# Fitting a minibinder to a DUF1653 protein

The surface this binder covers is a patchwork of beta strands, loops and a short helix, with hydrophobic side chains lying among charged ones. It belongs to a DUF1653 domain-containing protein from Candidatus Moranbacteria, and the sequence here may be just one domain. All structures and outcomes below are computed, with nothing measured in an assay.

Target: MLAGRQYFHYKHPELCYTVVDSVVIEETDGVWVLYRVDNESLKGIVFLRLIESFFNEVVITGKKMKRFSLAEI

Starting binder, 90 residues: SDERIREKYLKSRERLMKQVREQSKEGDESEDGFKQYEEIIQFFMAAFKNFRDVTVDKDGNVVFNGRFEPVYIVSDDDDKEDEILKKFLQ

Folding the sequences together gives this model.
Amino acid sequence: MLAGRQYFHYKHPELCYTVVDSVVIEETDGVWVLYRVDNESLKGIVFLRLIESFFNEVVITGKKMKRFSLAEI
Amino acid sequence: SDERIREKYLKSRERLMKQVREQSKEGDESEDGFKQYEEIIQFFMAAFKNFRDVTVDKDGNVVFNGRFEPVYIVSDDDDKEDEILKKFLQ
Repeated sequence: MLAGRQYFHYKHPELCYTVVDSVVIEETDGVWVLYRVDNESLKGIVFLRLIESFFNEVVITGKKMKRFSLAEI
Repeated sequence: SDERIREKYLKSRERLMKQVREQSKEGDESEDGFKQYEEIIQFFMAAFKNFRDVTVDKDGNVVFNGRFEPVYIVSDDDDKEDEILKKFLQ
């Protein structure tokens, strides 16, 4: 149920990322997130990342923050 | 149908491993990288008929190619994702 949700990446707060789909691989219980950037120069690029990596935190200058922050109001 | 999907996967795997070896002058960390993605590659080749092959580009990125946009595997690597974005934002 992640499809269509929009996020901001901590390295690129000016770019909006849209989740396209998620995929479950039953053999490994792995969940992968398929997402793209809503930018005309990047419209031909889609990324694939493990769901744990998508939703975990990073440490920047000693502060914890979300790798991807939900764009919803 | 399962045998055709498995054959398609094995053929793509062999071609990709050759490309990785030819691009890597030093060894087989590239082969370990391909092995860590083997399950997701097998899944995508079997589940999505729109992907035709998997390649490794000049920068070492594993890319699914097909009728639609190429899909880049970044795994847990924000620097790789940033490098890909920078190429296209220029």

A script chooses the changes, and each trial is compared with the reference, the best design so far. The first reference is the starting binder, which the model cannot place on the target with confidence.

Trial 1. P70G/D78V decreases predicted affinity. The changes fall in the binder's second strand and third helix. Neither design has a reliable pose, so contacts cannot explain the loss, and the starting binder stays.

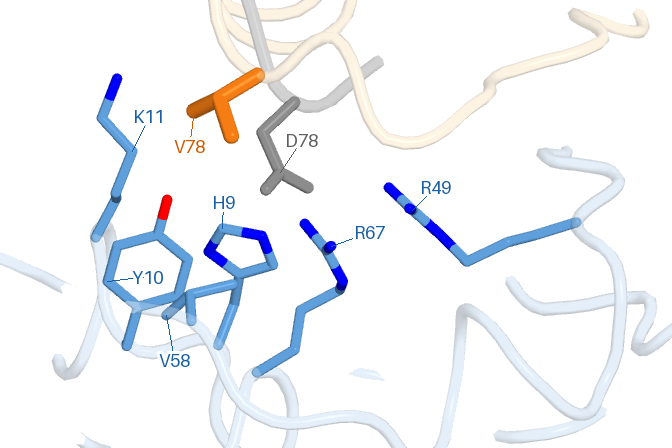
D78V near target His9, Tyr10, Lys11, Arg49 and Arg67, with the old side chain in gray, the new one in orange and target residues in blue. Each close-up shows one of several predicted models, with close polar atoms joined by dashes; the text follows the consensus of the predictions, so the two can differ.

Trial 2. K8M/F64L gives a predicted gain and becomes the reference. A credible pose appears: Met8, in the binder's first helix, rests against target Val24, Glu26, Asp29 and Gly30, while the binder's loop residue Leu64 grazes target Val23. With no earlier pose to compare, the credit cannot be assigned.

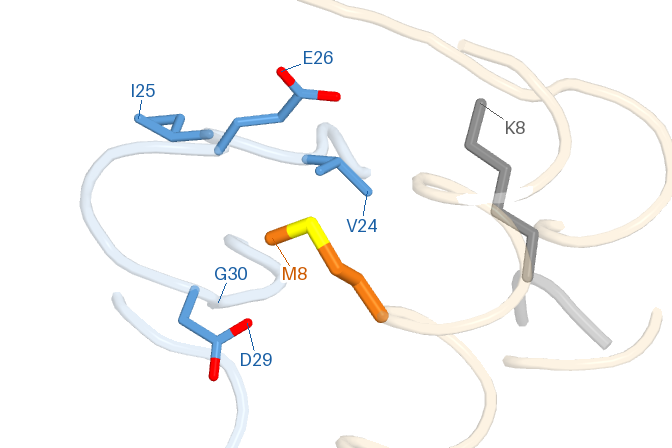
K8M with target Val24, Ile25, Glu26, Asp29 and Gly30, the old binder laid onto the new pose.

Trial 3. With D53G/Y72F, predicted affinity decreases, and the pair is dropped. The pose becomes uncertain again. Binder Asp53 had sat near the like charge of target Glu26, and binder Tyr72 had brushed target Val46 and Leu48. Removing a repulsion should help, but glycine may loosen the binder's first strand; the lost tyrosine hydroxyl could also matter.

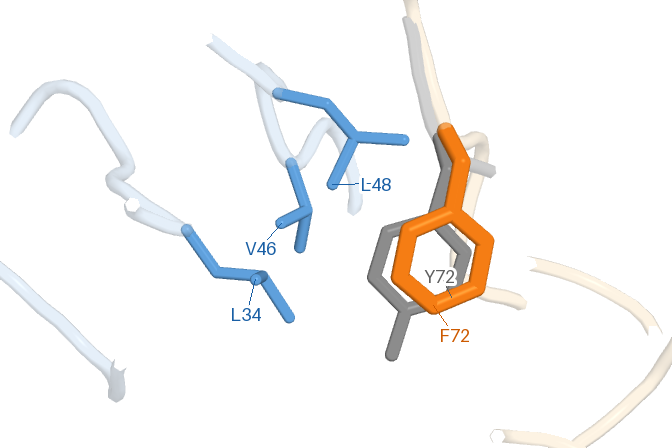
Y72F with target Leu34, Val46 and Leu48.

Trial 4. R4H/L89F leaves predicted affinity about the same. Binder His4 sits more snugly against target Glu26 than arginine did, and Phe89, in the third helix, reaches beyond target Leu42 to Leu15, Asn39 and Ser41. Binder Val56 leaves target Ile25. The extra packing brings no net benefit, and the reference stands.

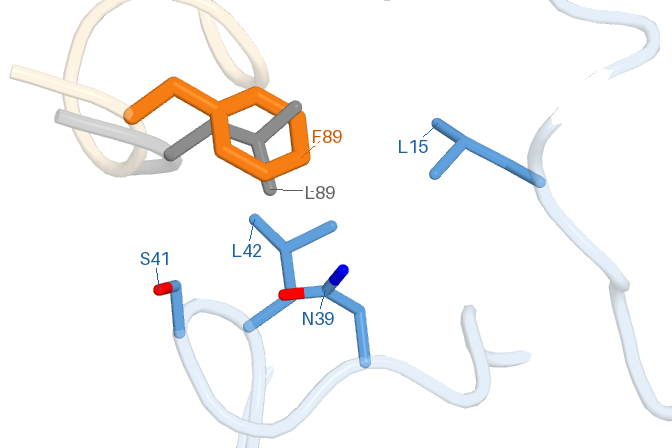
L89F with target Leu15, Asn39, Ser41 and Leu42.

Trial 5. L16R/E39W brings a predicted loss and is discarded. Binder Leu16 had nestled against target Ile51, Glu52 and Phe55; arginine instead forms a salt bridge with Glu52. Glu39, in the binder's second helix, had hydrogen bonded to target Tyr7 and touched Phe55 and Leu70, whereas tryptophan lands on target Glu27. The whole pose shifts, suggesting that one or both original residues help hold it in place.

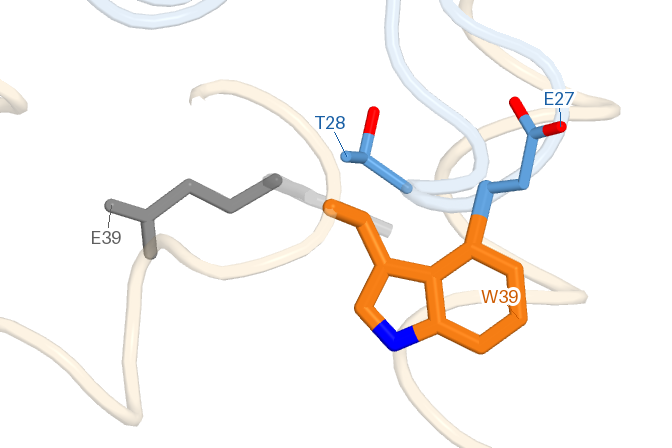
E39W with target Glu27 and Thr28, the old binder laid onto the new pose.

Trial 6. Y9R/Q23N makes little difference to predicted affinity and is not kept. Binder Arg9 gives up tyrosine's hydrogen bond to target Ser22 and its packing on Val24 and Val31, and the shorter Asn23 hardly reaches target Glu57. Binder Phe43 picks up contacts with target Tyr7, Val19 and Ser22, which may compensate.

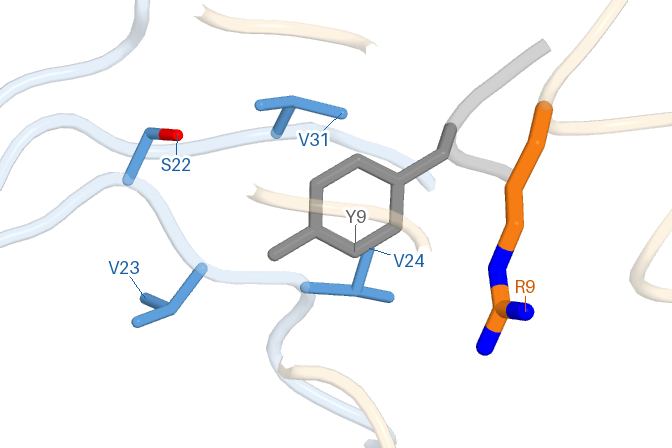
Y9R with target Ser22, Val23, Val24 and Val31.

Trial 7. Predicted affinity increases with D53Q/L64S, the new reference. Neutral Gln53 hydrogen bonds to target Glu26, where aspartate had offered a like charge, and neighbouring binder Val54 gains a backbone hydrogen bond to the same residue. Binder Ser64 makes no lasting contact. Turning repulsion into a hydrogen bond is the likeliest explanation, though the two changes are not tested separately.

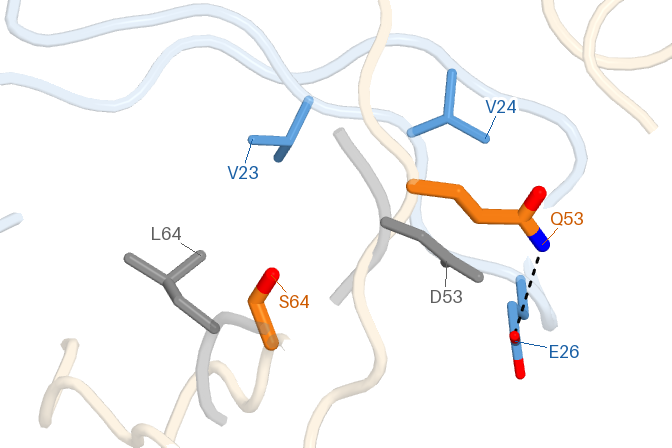
D53Q/L64S with target Val23, Val24 and Glu26.

Trial 8. L16Y/Q42N causes a large predicted loss and is set aside. Binder Tyr16 hydrogen bonds to the backbone of target Phe55 but lacks leucine's contact with Ile51. Binder Asn42 loses glutamine's hydrogen bond to target Arg5. Along the first helix, hydrogen bonds to target Ser22, Glu52 and Asn56 break while others form, so the bulky ring may be unseating that helix.

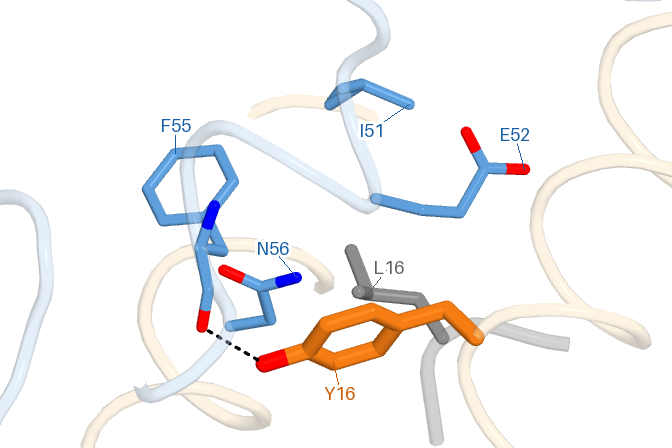
L16Y with target Ile51, Glu52, Phe55 and Asn56.

Trial 9. M8K/F51I increases predicted affinity, and both changes carry forward. The binder's restored Lys8 keeps methionine's packing on target Val24 and adds hydrogen bonds to the backbone of Glu26 and Thr28. An amine plausibly suits this acidic loop, and the pose evidently survives without Met8. Binder residue 51 has no stable target contact in either form, so any contribution it makes is probably indirect.

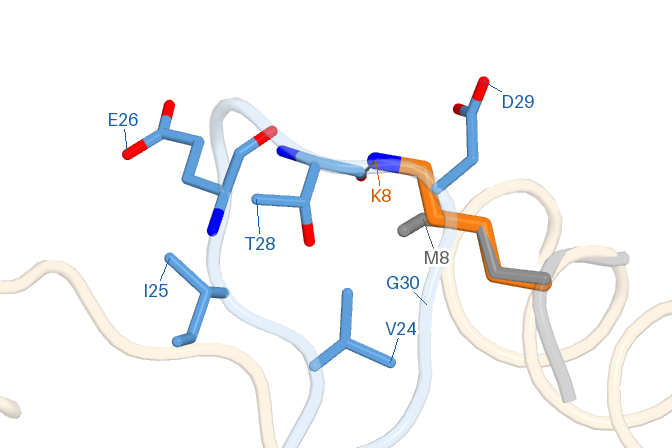
M8K with target Val24, Glu26, Thr28 and Asp29.

Trial 10. P70E/F88Y yields a predicted gain and takes over as the reference. Binder Pro70 only skimmed target Val46, but Glu70 forms backbone hydrogen bonds with target Gly44 and Val46. Proline has no backbone NH to donate, so replacing it probably lets the strands pair more fully. Binder Tyr88 covers target Leu42 and Ile45 just as phenylalanine did, leaving its share unclear.

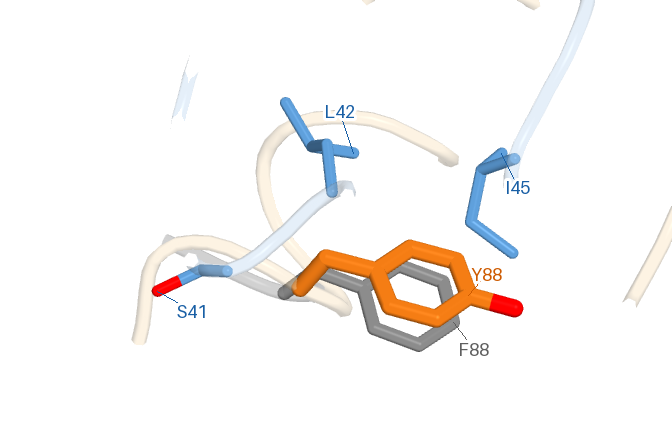
F88Y with target Ser41, Leu42 and Ile45.

Trial 11. With Q19K/T55K, predicted affinity decreases sharply, so the reference holds. Binder Gln19 had hydrogen bonded to the backbone of target Glu52; lysine makes only glancing contact there and at Asn56. Binder Lys55 lies against target Glu26 as threonine did. Neither lysine forms a salt bridge, and the lost hydrogen bond may be part of the cost.

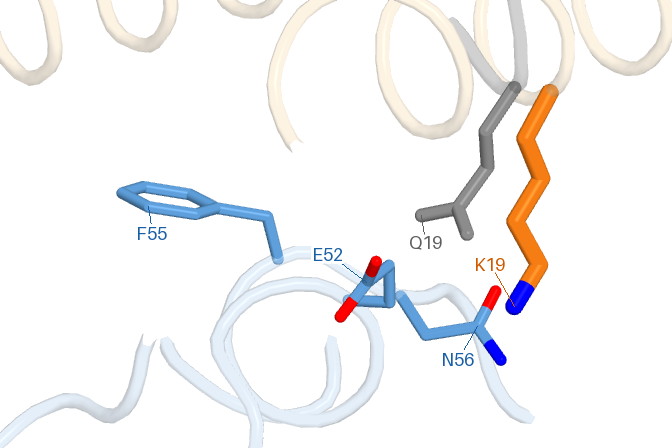
Q19K with target Glu52, Phe55 and Asn56.

Trial 12. N50T/S64F produces a predicted loss and is not adopted. Both binder loop positions had been free of lasting target contacts. Now Thr50 brushes target Asp21 and Phe64 leans on target Val23 and Leu34, while binder Thr55 leaves target Glu26. These mostly added contacts do not explain the result.

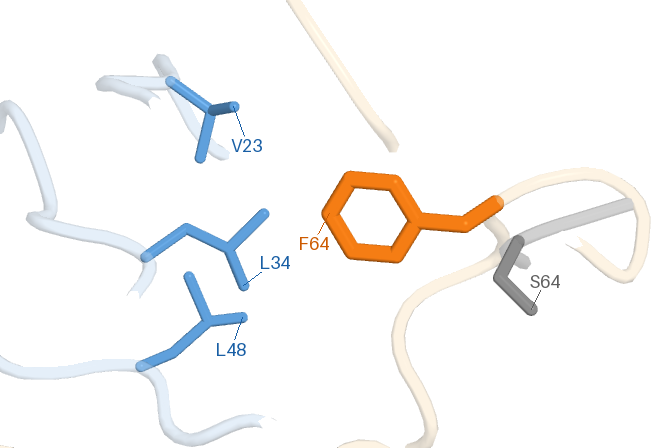
S64F with target Val23, Leu34 and Leu48.

Trial 13. N50T/E81N decreases predicted affinity and is dropped. Glu81, in the binder's third helix, had hydrogen bonded to target Tyr17 and Tyr35, packed against Phe47 and formed a salt bridge with Arg49. Short, neutral asparagine keeps only a faint touch on Arg49. That lost network is a plausible cause, but Thr50, again in marginal contact, was also part of the previous loss.

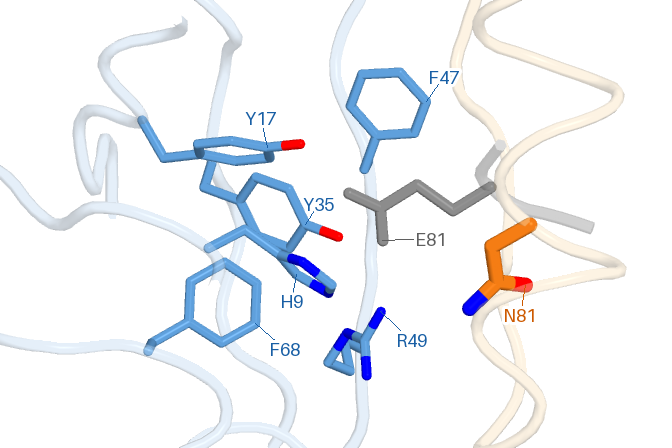
E81N with target Tyr17, Tyr35, Phe47 and Arg49.

Trial 14. A large predicted loss follows Q19M/Y72E, and the reference stays. Binder Met19 trades the hydrogen bond to target Glu52 for packing on Phe55 and Asn56. Binder Glu72 retains the strand pairing but puts a charge against hydrophobic target Ile45 and Phe47, where a ring had been. Either change could be costly.

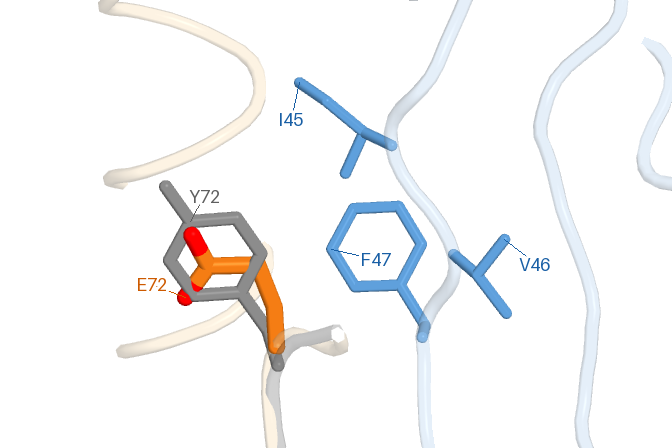
Y72E with target Ile45, Val46 and Phe47.

Trial 15. S64F/E81N lowers predicted affinity steeply and is discarded. Binder Phe64 reaches target Leu34, while Asn81 again forfeits the bonds to target Tyr17, Tyr35 and Arg49. The loss exceeds that seen when either change accompanies N50T, which would fit both carrying a cost.

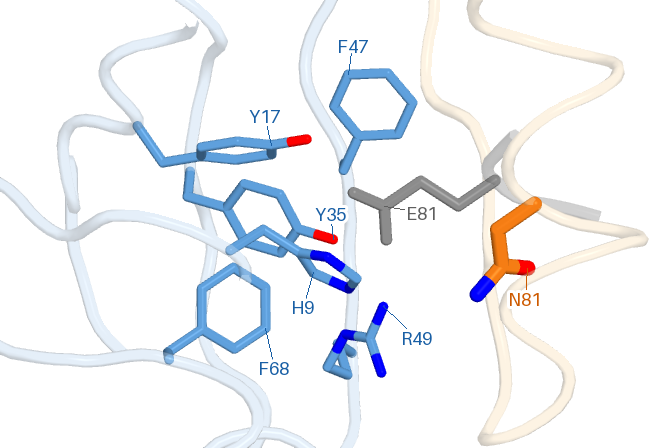
E81N with target His9, Tyr17, Tyr35, Phe47 and Arg49.

Trial 16. For E69R/E81R, predicted affinity decreases, and the reference is unchanged. Binder Arg81 hydrogen bonds to target His9 and Tyr17 but brings a positive charge close to Arg49. Binder Arg69 loses its backbone bond to target Gly44, and binder Glu70 swaps its strand pairing for a salt bridge with target Arg36. Repulsion and a frayed strand may both contribute.

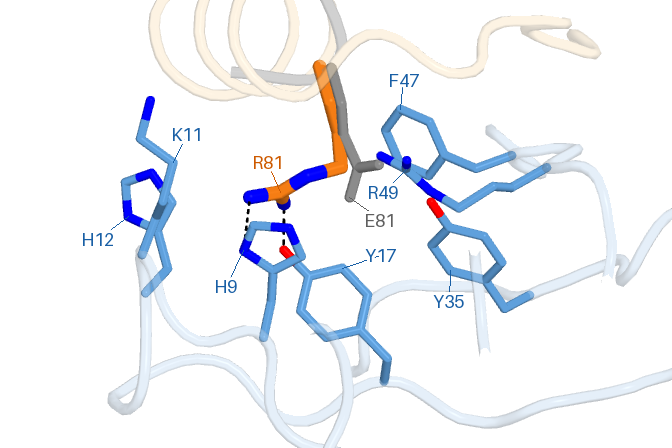
E81R with target His9, Tyr17, Phe47 and Arg49.

The best design is the one from trial 10, which differs from the start by F51I/D53Q/F64S/P70E/F88Y. It shows a large predicted gain over the starting binder and has a confidently modelled interface.

Final binder: SDERIREKYLKSRERLMKQVREQSKEGDESEDGFKQYEEIIQFFMAAFKNIRQVTVDKDGNVVSNGRFEEVYIVSDDDDKEDEILKKYLQ

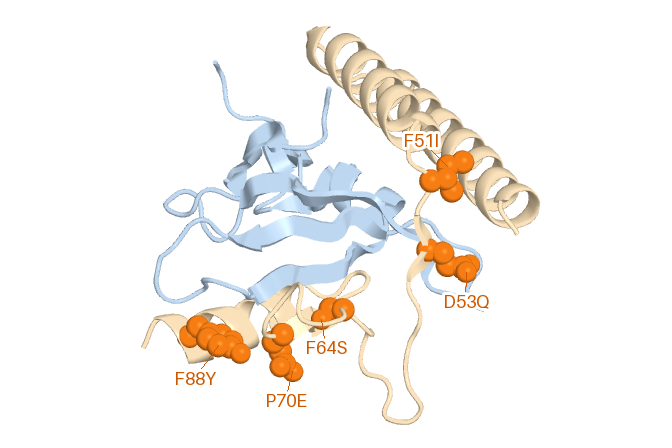
The final complex, with the target in pale blue, the binder in pale orange and side chains that differ from the start as orange spheres.

## What this target wants

The predictions favor a binder that pairs with two target strands, though every trial changes two residues, so individual preferences remain inferences. Binder residues 52 and 54 bond to the backbone of target Val24 and Glu26, and residues 69 to 75 run alongside target Gly44 to Leu50. Position 70 appears to need a free backbone NH, and position 72 suits a tyrosine over target Ile45 and Phe47. Near the acidic loop at target Glu26, the model prefers neutral glutamine at binder position 53 and lysine at 8.

The helices supply the rest. Binder Leu16 and Phe43 give hydrophobic cover to target Ile51 and Phe55, while binder Gln19 and Glu39 hydrogen bond to the target's Glu52 backbone and Tyr7. The binder's acidic Asp78 and Glu81 meet target Arg49, with Glu81 also reaching Tyr17 and Tyr35.

The predictions argue against proline or glycine in the pairing strands, an acid at binder position 53 or 72, larger residues at 16, and replacing Gln19 or Glu81. Aromatic bulk at binder positions 64 and 89 adds contacts, but no predicted gain in the pairs tried.